The binder covers a surface made mostly of loops, flanked by strands and the start of a helix, on a NIPSNAP domain-containing protein from Bacteroidota. This patch offers exposed backbone, aromatic rings and a few charged side chains.

Target sequence: MFIERNVFYLKFGASRAAIQLWKDYLSAAHEFDDQIQARLLTDLSGTGYVLVLELTYPTYAELEPSRCRLTQLPSWREFYQKFIPLCERSERTLYKTEVAY

Starting binder, a 79-residue minibinder: SVLAELRAAAAKAKTAAGQLVARMLVNQYRSGRAFPPGKKPKTVDELFDPGLIYLEDLFDADDPTFLDLKAGLDELRAQ

Co-folded model of the target and the binder:
């Protein structure tokens, strides 16, 4: 089991819009493919304006870009074009899950 | 200093929500990311409205968690 953790550092004041964009997209994506495992987080006691998207991949093979479930919807590009202007920068890290309960 | 005042307010906080909000405000102040460019607060009093706006973006107005955190913010503000 692997986690892709995307940390988005949002522009000042962008949290509500970014959260709504991601909620709408993730809902549509999950209806299309119920194998998508995503977690959307915002910081309470961090710097402020941090949005984290965690994607869970059951197997290493699912990390292949051509197998990306999240971006398969035709609406992905339009969604992402609306989201990106809300960001100052981002970080993407892959984690191996050692244990989960 | 702003940090010293915030830490003093945090030490007087009587609720877990007040302590959490104090930590939030300290981190937002230190990073400068929770404010318009060039508009970093110069006083503790200037931190509370941006902090409340941030919480309002994360929670619905009737969310029990938001109500608790807002009460914590109000506790700190009253000091």
């Amino acid at each position: 089991m692997f986690i892709e953790r995307n940390v988005f550092y949002l522009k000042f004041g962008a949290s509500r819009a970014a959260i709504q964009l991601w909620k709408d997209y993730l809902s549509a994506a999950h209806e299309f493919d119920d194998q998508i495992q995503a977690r959307l987080l915002t910081d309470l006691s961090g710097t402020g304006y941090v949005l984290v998207l965690e994607l869970t991949y059951p197997t290493y093979a699912e990390l292949e870009p051509s197998r990306c479930r999240l971006t398969q919807l035709p609406s992905w590009r339009e969604f992402y074009q609306k989201f990106i202007p809300l960001c100052e920068r981002s970080e993407r890290t892959l984690y191996k899950t050692e244990v989960a309960y | 200093s702003v940090l010293a005042e915030l830490r003093a307010a945090a030490a007087k906080a009587k609720t877990a929500a007040g302590q959490l909000v104090a930590r939030m405000l300290v981190n937002q102040y230190r990073s400068g990311r929770a404010f318009p460019p060039g508009k970093k607060p110069k006083t503790v009093d200037e931190l509370f409205d941006p902090g409340l706006i941030y919480l309002e973006d994360l929670f619905d107005a009737d969310d029990p968690t938001f109500l608790d955190l807002k009460a914590g913010l109000d506790e700190l503000r009253a000091q």

All structures and binding outcomes here are computed estimates, and none has been measured. Each mutant is made from, and compared with, the reference: the best design so far, initially the starting binder. Substitutions always refer to the binder.

## Mutant 1

Problem. Arg23, in the binder's second helix, rests against target Ser45. Label Arg23Met as a predicted gain, loss or neutral for binding.

Solution. Neutral, so the reference stands. Methionine rests on Ser45 too, suggesting that this contact needs no positive charge.

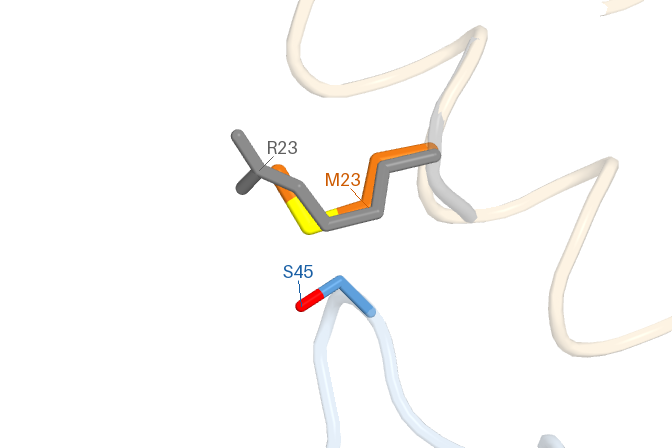
Arg23Met beside target Ser45, with the old side chain gray, the new one orange and the target blue. Each close-up shows one of several predicted models, with close polar atoms joined by dashes; only those that persist from model to model count as bonds in the text.

## Mutant 2

Problem. Binder Gln28 grazes target residues Gly46 to Gly48, and Ala34, in the following loop, lies against target Tyr49. Statement: Gln28Ser + Ala34Tyr would impair recognition. True?

Solution. Not true; predicted recognition stays about steady, and the reference is kept. Ser28 has no lasting contact, while Tyr34 lies on target Gly48. Binder Arg33 trades its hydrogen bond to target Thr47 for packing, and Met24 leaves target Leu44. These changes may roughly cancel.

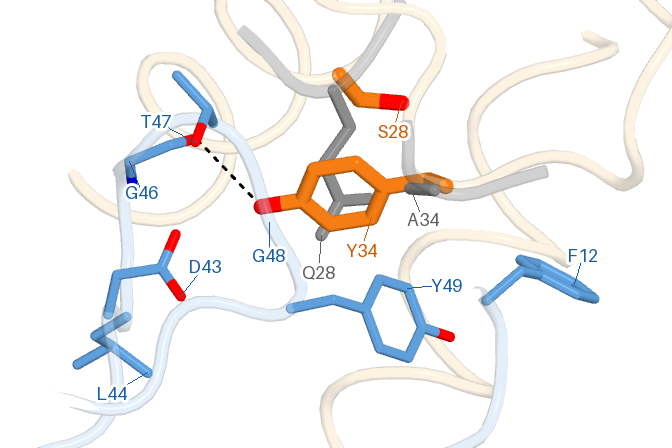
Gln28Ser + Ala34Tyr near target Gly46, Thr47, Gly48 and Tyr49.

## Mutant 3

Problem. Asn27, in the second helix, packs against target Ser45 and hydrogen-bonds to its backbone. Briefly: Asn27Pro and binding?

Solution. It impairs predicted binding and is dropped. No reliable bound arrangement emerges. Proline lacks asparagine's hydrogen-bonding amide and probably distorts the helix as well.

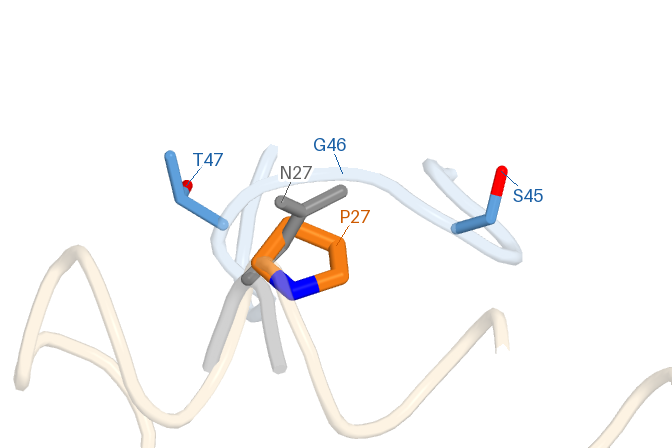
Asn27Pro near target Ser45, Gly46 and Thr47.

## Mutant 4

Problem. Ser31, late in the second helix, touches target Thr47 and hydrogen-bonds to its backbone. True or false: Ser31Ala would cost some binding.

Solution. False; predicted binding improves, and this becomes the reference. Alanine keeps the packing without the hydrogen bond. Its stronger preference for helices may outweigh a bond that water could equally supply.

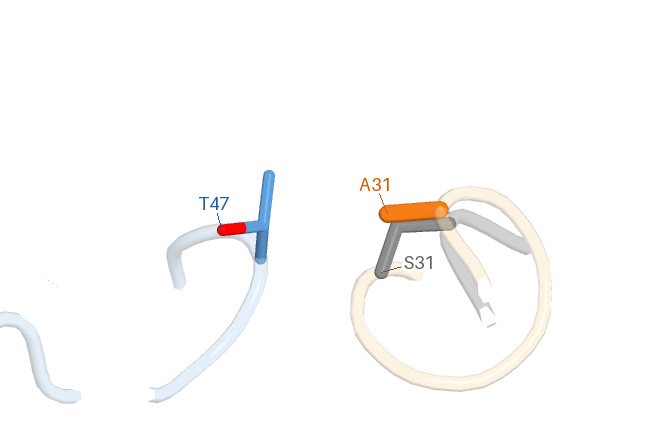
Ser31Ala beside target Thr47.

## Mutant 5

Problem. Binder loop residue Pro36 sits on target Phe12. Tyr54, in the third helix, packs against target Asp43, Gly48 and Tyr49, hydrogen-bonding to Asp43 and the Tyr49 backbone. Is Pro36Ile + Tyr54Asn a gain, a loss or neutral?

Solution. A large predicted loss, so neither is kept. The binder has no dependable placement. Asparagine is probably too short to replace tyrosine's contacts, but the loss of proline may also contribute.

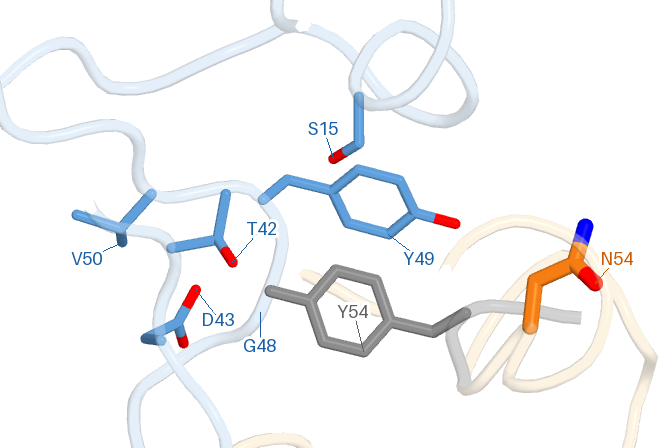
Tyr54Asn, overlaid on the reference's pose, near target Asp43, Gly48 and Tyr49.

## Mutant 6

Problem. In the third helix, Pro50 has no stable target contact, while Asp57 packs against target Arg16 and forms a salt bridge with it. Statement: Pro50Phe + Asp57Asn would impair recognition. True?

Solution. Not true; predicted recognition improves, and both enter the reference. Phe50 meets target Phe12, and Asn57 hydrogen-bonds to the backbone of target Gly13, Ser15 and Arg16. Binder Asp60 now supplies the salt bridge to Arg16 and Phe59 bonds to it through the backbone, although Tyr54 loses some contacts. The aromatic pairing and the new hydrogen bonds could each help.

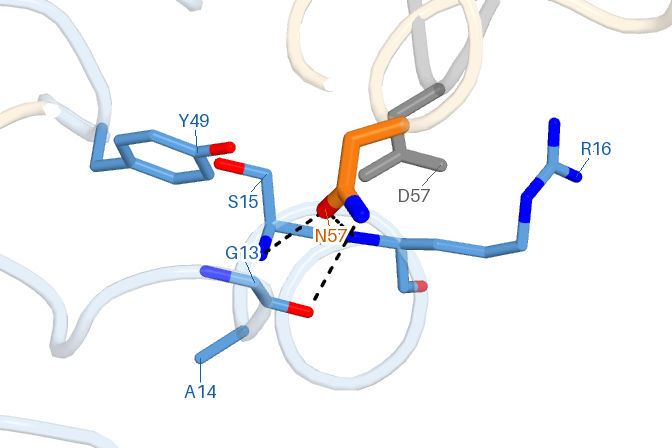
Asp57Asn near target Gly13, Ser15, Arg16 and Tyr49.

## Mutant 7

Problem. Ala9, in the first helix, makes no persistent contact with the target. Briefly: Ala9Arg and binding?

Solution. Essentially no predicted effect, so the reference stays. Arginine finds no partner either, presumably because the position is too far from the interface.

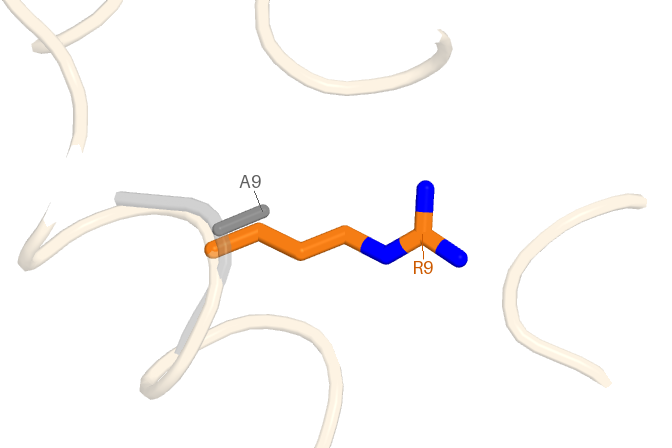
Ala9Arg, with no target residue close enough to draw.

## Mutant 8

Problem. In the second helix, Leu20 brushes target Leu44 and Ser45, and Arg23 rests on Ser45. True or false: Leu20Tyr + Arg23Ala would cost some binding.

Solution. True; predicted binding falls, and the pair is discarded. Tyr20 packs against both target residues and hydrogen-bonds to their backbone, but Ala23 loses contact. Since methionine was tolerated, position 23 may need length, though tyrosine could share the blame.

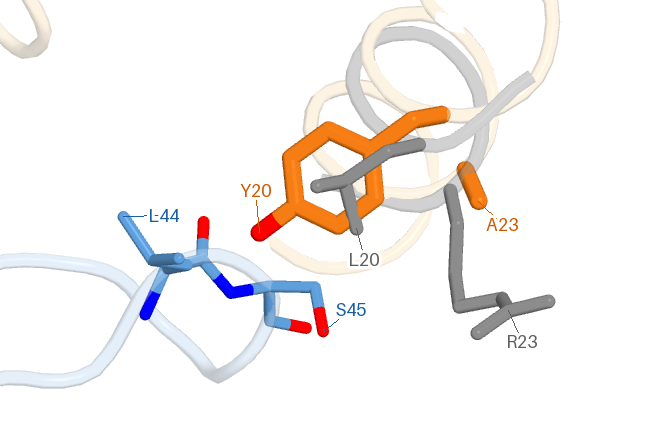
Leu20Tyr + Arg23Ala beside target Leu44 and Ser45.

## Mutant 9

Problem. Binder Pro36 lies against the ring of target Phe12. Label Pro36Leu as gain, loss or neutral.

Solution. A predicted loss; proline stays. Leucine still reaches Phe12, so the contacts do not explain the result. Proline's rigidity may hold the binder's loop in shape.

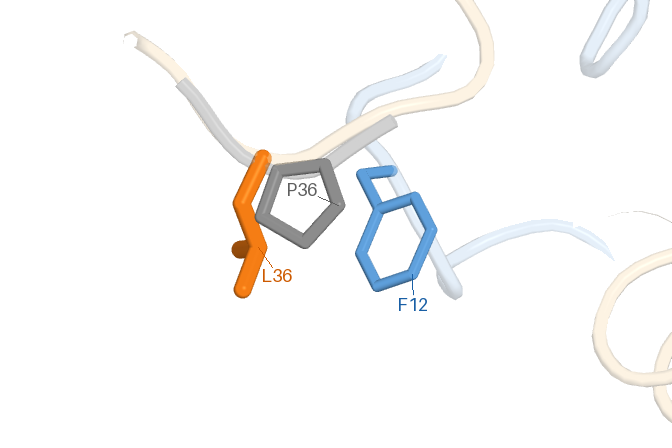
Pro36Leu beside target Phe12.

## Mutant 10

Problem. Binder Leu20 only skims target Leu44 and Ser45. Loop residue Arg33 packs on target Tyr9, forms a salt bridge with Glu88, and hydrogen-bonds to Thr47 and the backbone of Leu10, Gly48 and Tyr49. Statement: Leu20Asp + Arg33Glu would impair recognition. True?

Solution. True; predicted recognition suffers greatly, and neither is kept. Asp20 has no steady partner, and Glu33 exchanges the whole network for a salt bridge with target Arg89. Charge reversal is the likelier cause, since glutamate cannot donate hydrogen bonds to backbone carbonyls, but it is not tested alone.

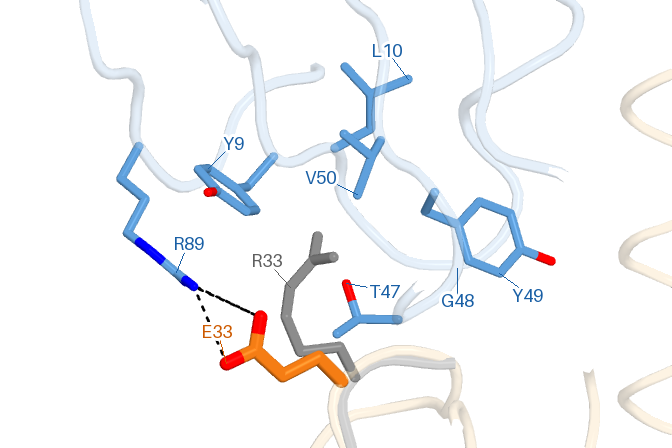
Arg33Glu near target Tyr9, Leu10, Tyr49 and Arg89.

## Mutant 11

Problem. Ala34, next to Arg33 in the binder's loop, touches target Tyr49. Briefly: Ala34Thr and binding?

Solution. It sharply impairs predicted binding and is set aside. Threonine touches both Gly48 and Tyr49 of the target, so lost contact is not the explanation. Nor is size alone, as tyrosine was tolerated alongside Gln28Ser. Threonine's branching near the backbone may strain the loop.

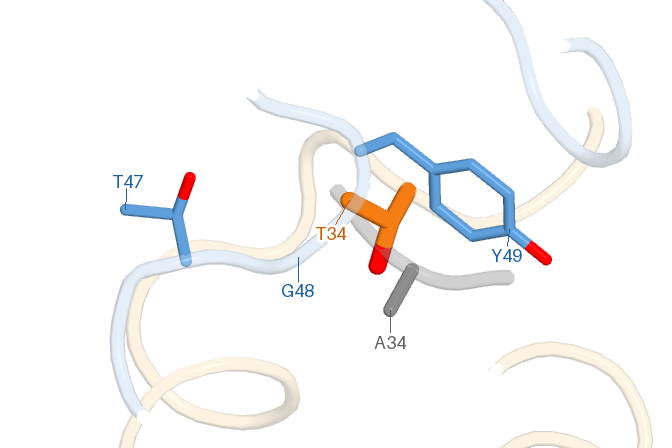
Ala34Thr near target Thr47, Gly48 and Tyr49.

## Mutant 12

Problem. Binder Leu20 lightly touches target Leu44 and Ser45, while Asn57 hydrogen-bonds to the backbone of target Gly13, Ser15 and Arg16. True or false: Leu20Tyr + Asn57His would cost some binding.

Solution. True; much predicted binding is lost, and the reference stands. This time Tyr20 makes no lasting contact. His57 packs against the same stretch but keeps only a hydrogen bond to Arg16. Its ring may fit the start of the target's helix poorly, though the substitutions' effects cannot be separated.

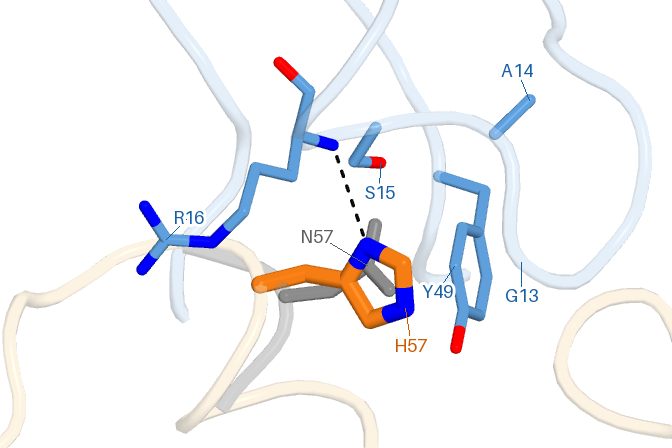
Asn57His near target Gly13, Ser15 and Arg16.

## Mutant 13

Problem. Binder Asn57 bonds to the backbone of target Gly13, Ser15 and Arg16. Phe59, just past the third helix, packs on target Leu44 and bonds to Arg16 through its own backbone. Is Asn57Asp + Phe59Met a gain, a loss or neutral?

Solution. A predicted gain, and both are carried forward. The restored Asp57 hydrogen-bonds to the Ser15 side chain and the backbone of Ser15 and Arg16. Met59 keeps its backbone bond but leaves Leu44, which binder Leu20 now covers. A negative charge generally suits the start of a helix, although methionine may contribute too.

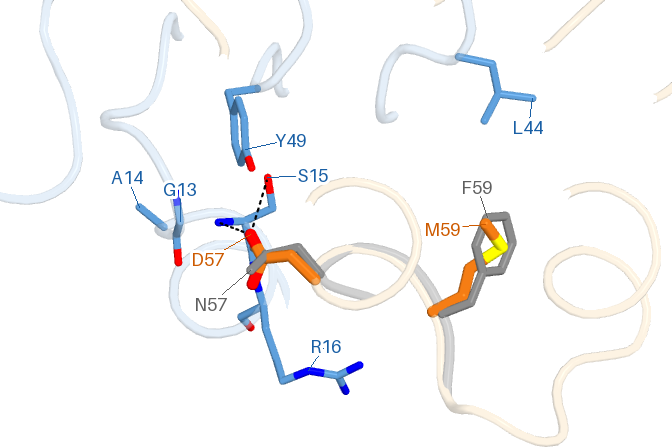
Asn57Asp + Phe59Met near target Ser15, Arg16 and Leu44.

## Mutant 14

Problem. Binder Arg23 leans on target Ser45, and Pro36 on target Phe12. Statement: Arg23Lys + Pro36Phe would impair recognition. True?

Solution. True; predicted recognition is severely impaired, and the pair is dropped. Both contacts persist, leaving the loss unexplained by them. Earlier mutants cast suspicion on removing proline, since position 23 accepted another long side chain.

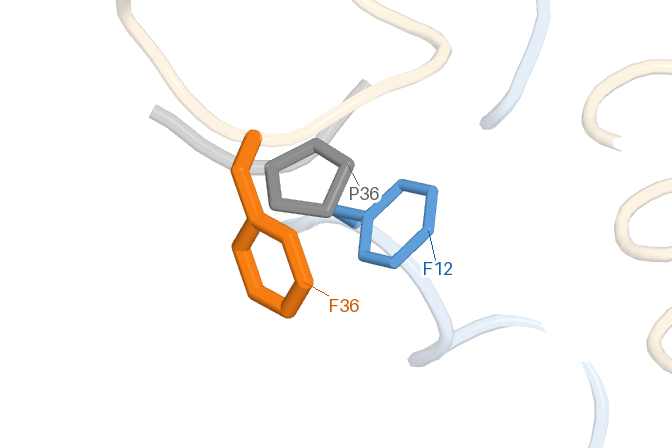
Pro36Phe beside target Phe12.

## Mutant 15

Problem. Binder Phe50 meets target Phe12. Tyr54 packs against target Gly48 and Tyr49 and hydrogen-bonds to Asp43 and the Tyr49 backbone. Briefly: Phe50Leu + Tyr54Trp and binding?

Solution. Predicted binding drops steeply, so neither is kept. Leu50 still touches Phe12. Trp54 lies on target Leu44 and Tyr49 without tyrosine's hydrogen bonds, and binder Leu20 loses Leu44. The missing hydroxyl is a plausible cause, as is the lost aromatic ring at position 50.

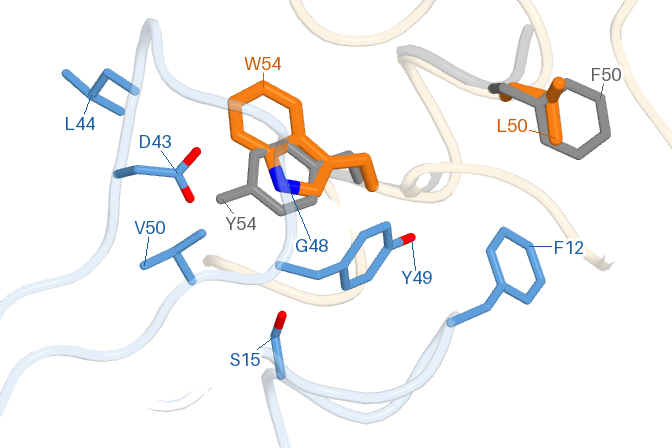
Phe50Leu + Tyr54Trp near target Phe12, Asp43, Leu44 and Tyr49.

## Mutant 16

Problem. Pro36 provides the binder loop's contact with target Phe12. True or false: Pro36Gly would cost some binding.

Solution. True; predicted binding weakens, and the reference is unchanged. Glycine scarcely reaches Phe12, and binder Asn27 stops packing on target Ser45. With larger and smaller replacements both faring worse, proline's shape and stiffness probably matter.

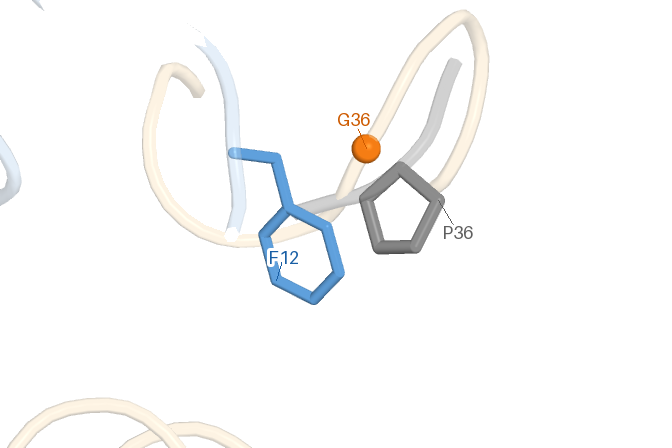
Pro36Gly beside target Phe12.

## What the target wants

The best design is mutant 13, which differs from the start by Ser31Ala + Pro50Phe + Phe59Met. It is predicted to bind far better, with a confidently modelled interface.

Final sequence: SVLAELRAAAAKAKTAAGQLVARMLVNQYRAGRAFPPGKKPKTVDELFDFGLIYLEDLMDADDPTFLDLKAGLDELRAQ

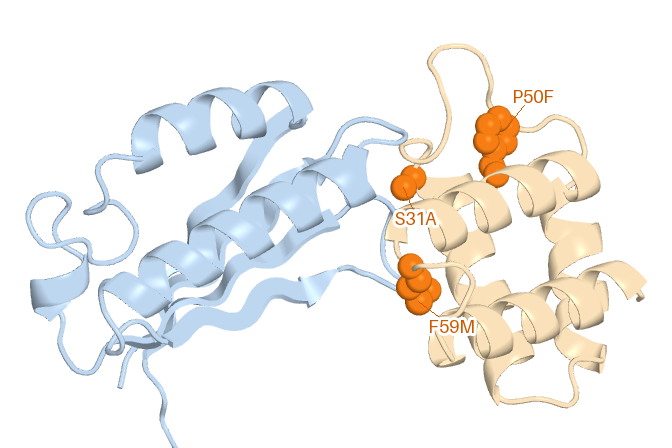
The final complex, with the target pale blue, the binder pale orange and side chains that differ from the start as orange spheres.

The predictions favor a binder that hydrogen-bonds to the target's exposed backbone. Arg33 ties together the target's Leu10, Thr47 to Tyr49 and Glu88, Tyr54 engages Asp43 and Tyr49, and Asn27 holds Ser45. A compact polar residue at 57, aspartate in the best design, meets target Ser15 and Arg16, with binder Asp60 pairing with the arginine's charge. The evidence for positions 33, 54 and 57 comes from paired substitutions.

Around these bonds, the predictions favor rigid Pro36 and aromatic Phe50 against target Phe12, alanine at 31 and 34, and probably a long side chain at 23. They disfavor proline at 27, threonine at 34 and every replacement tried at 36. Mutants carrying glutamate at 33, asparagine or tryptophan at 54, or histidine at 57 also have much weaker predicted binding, so these are best avoided.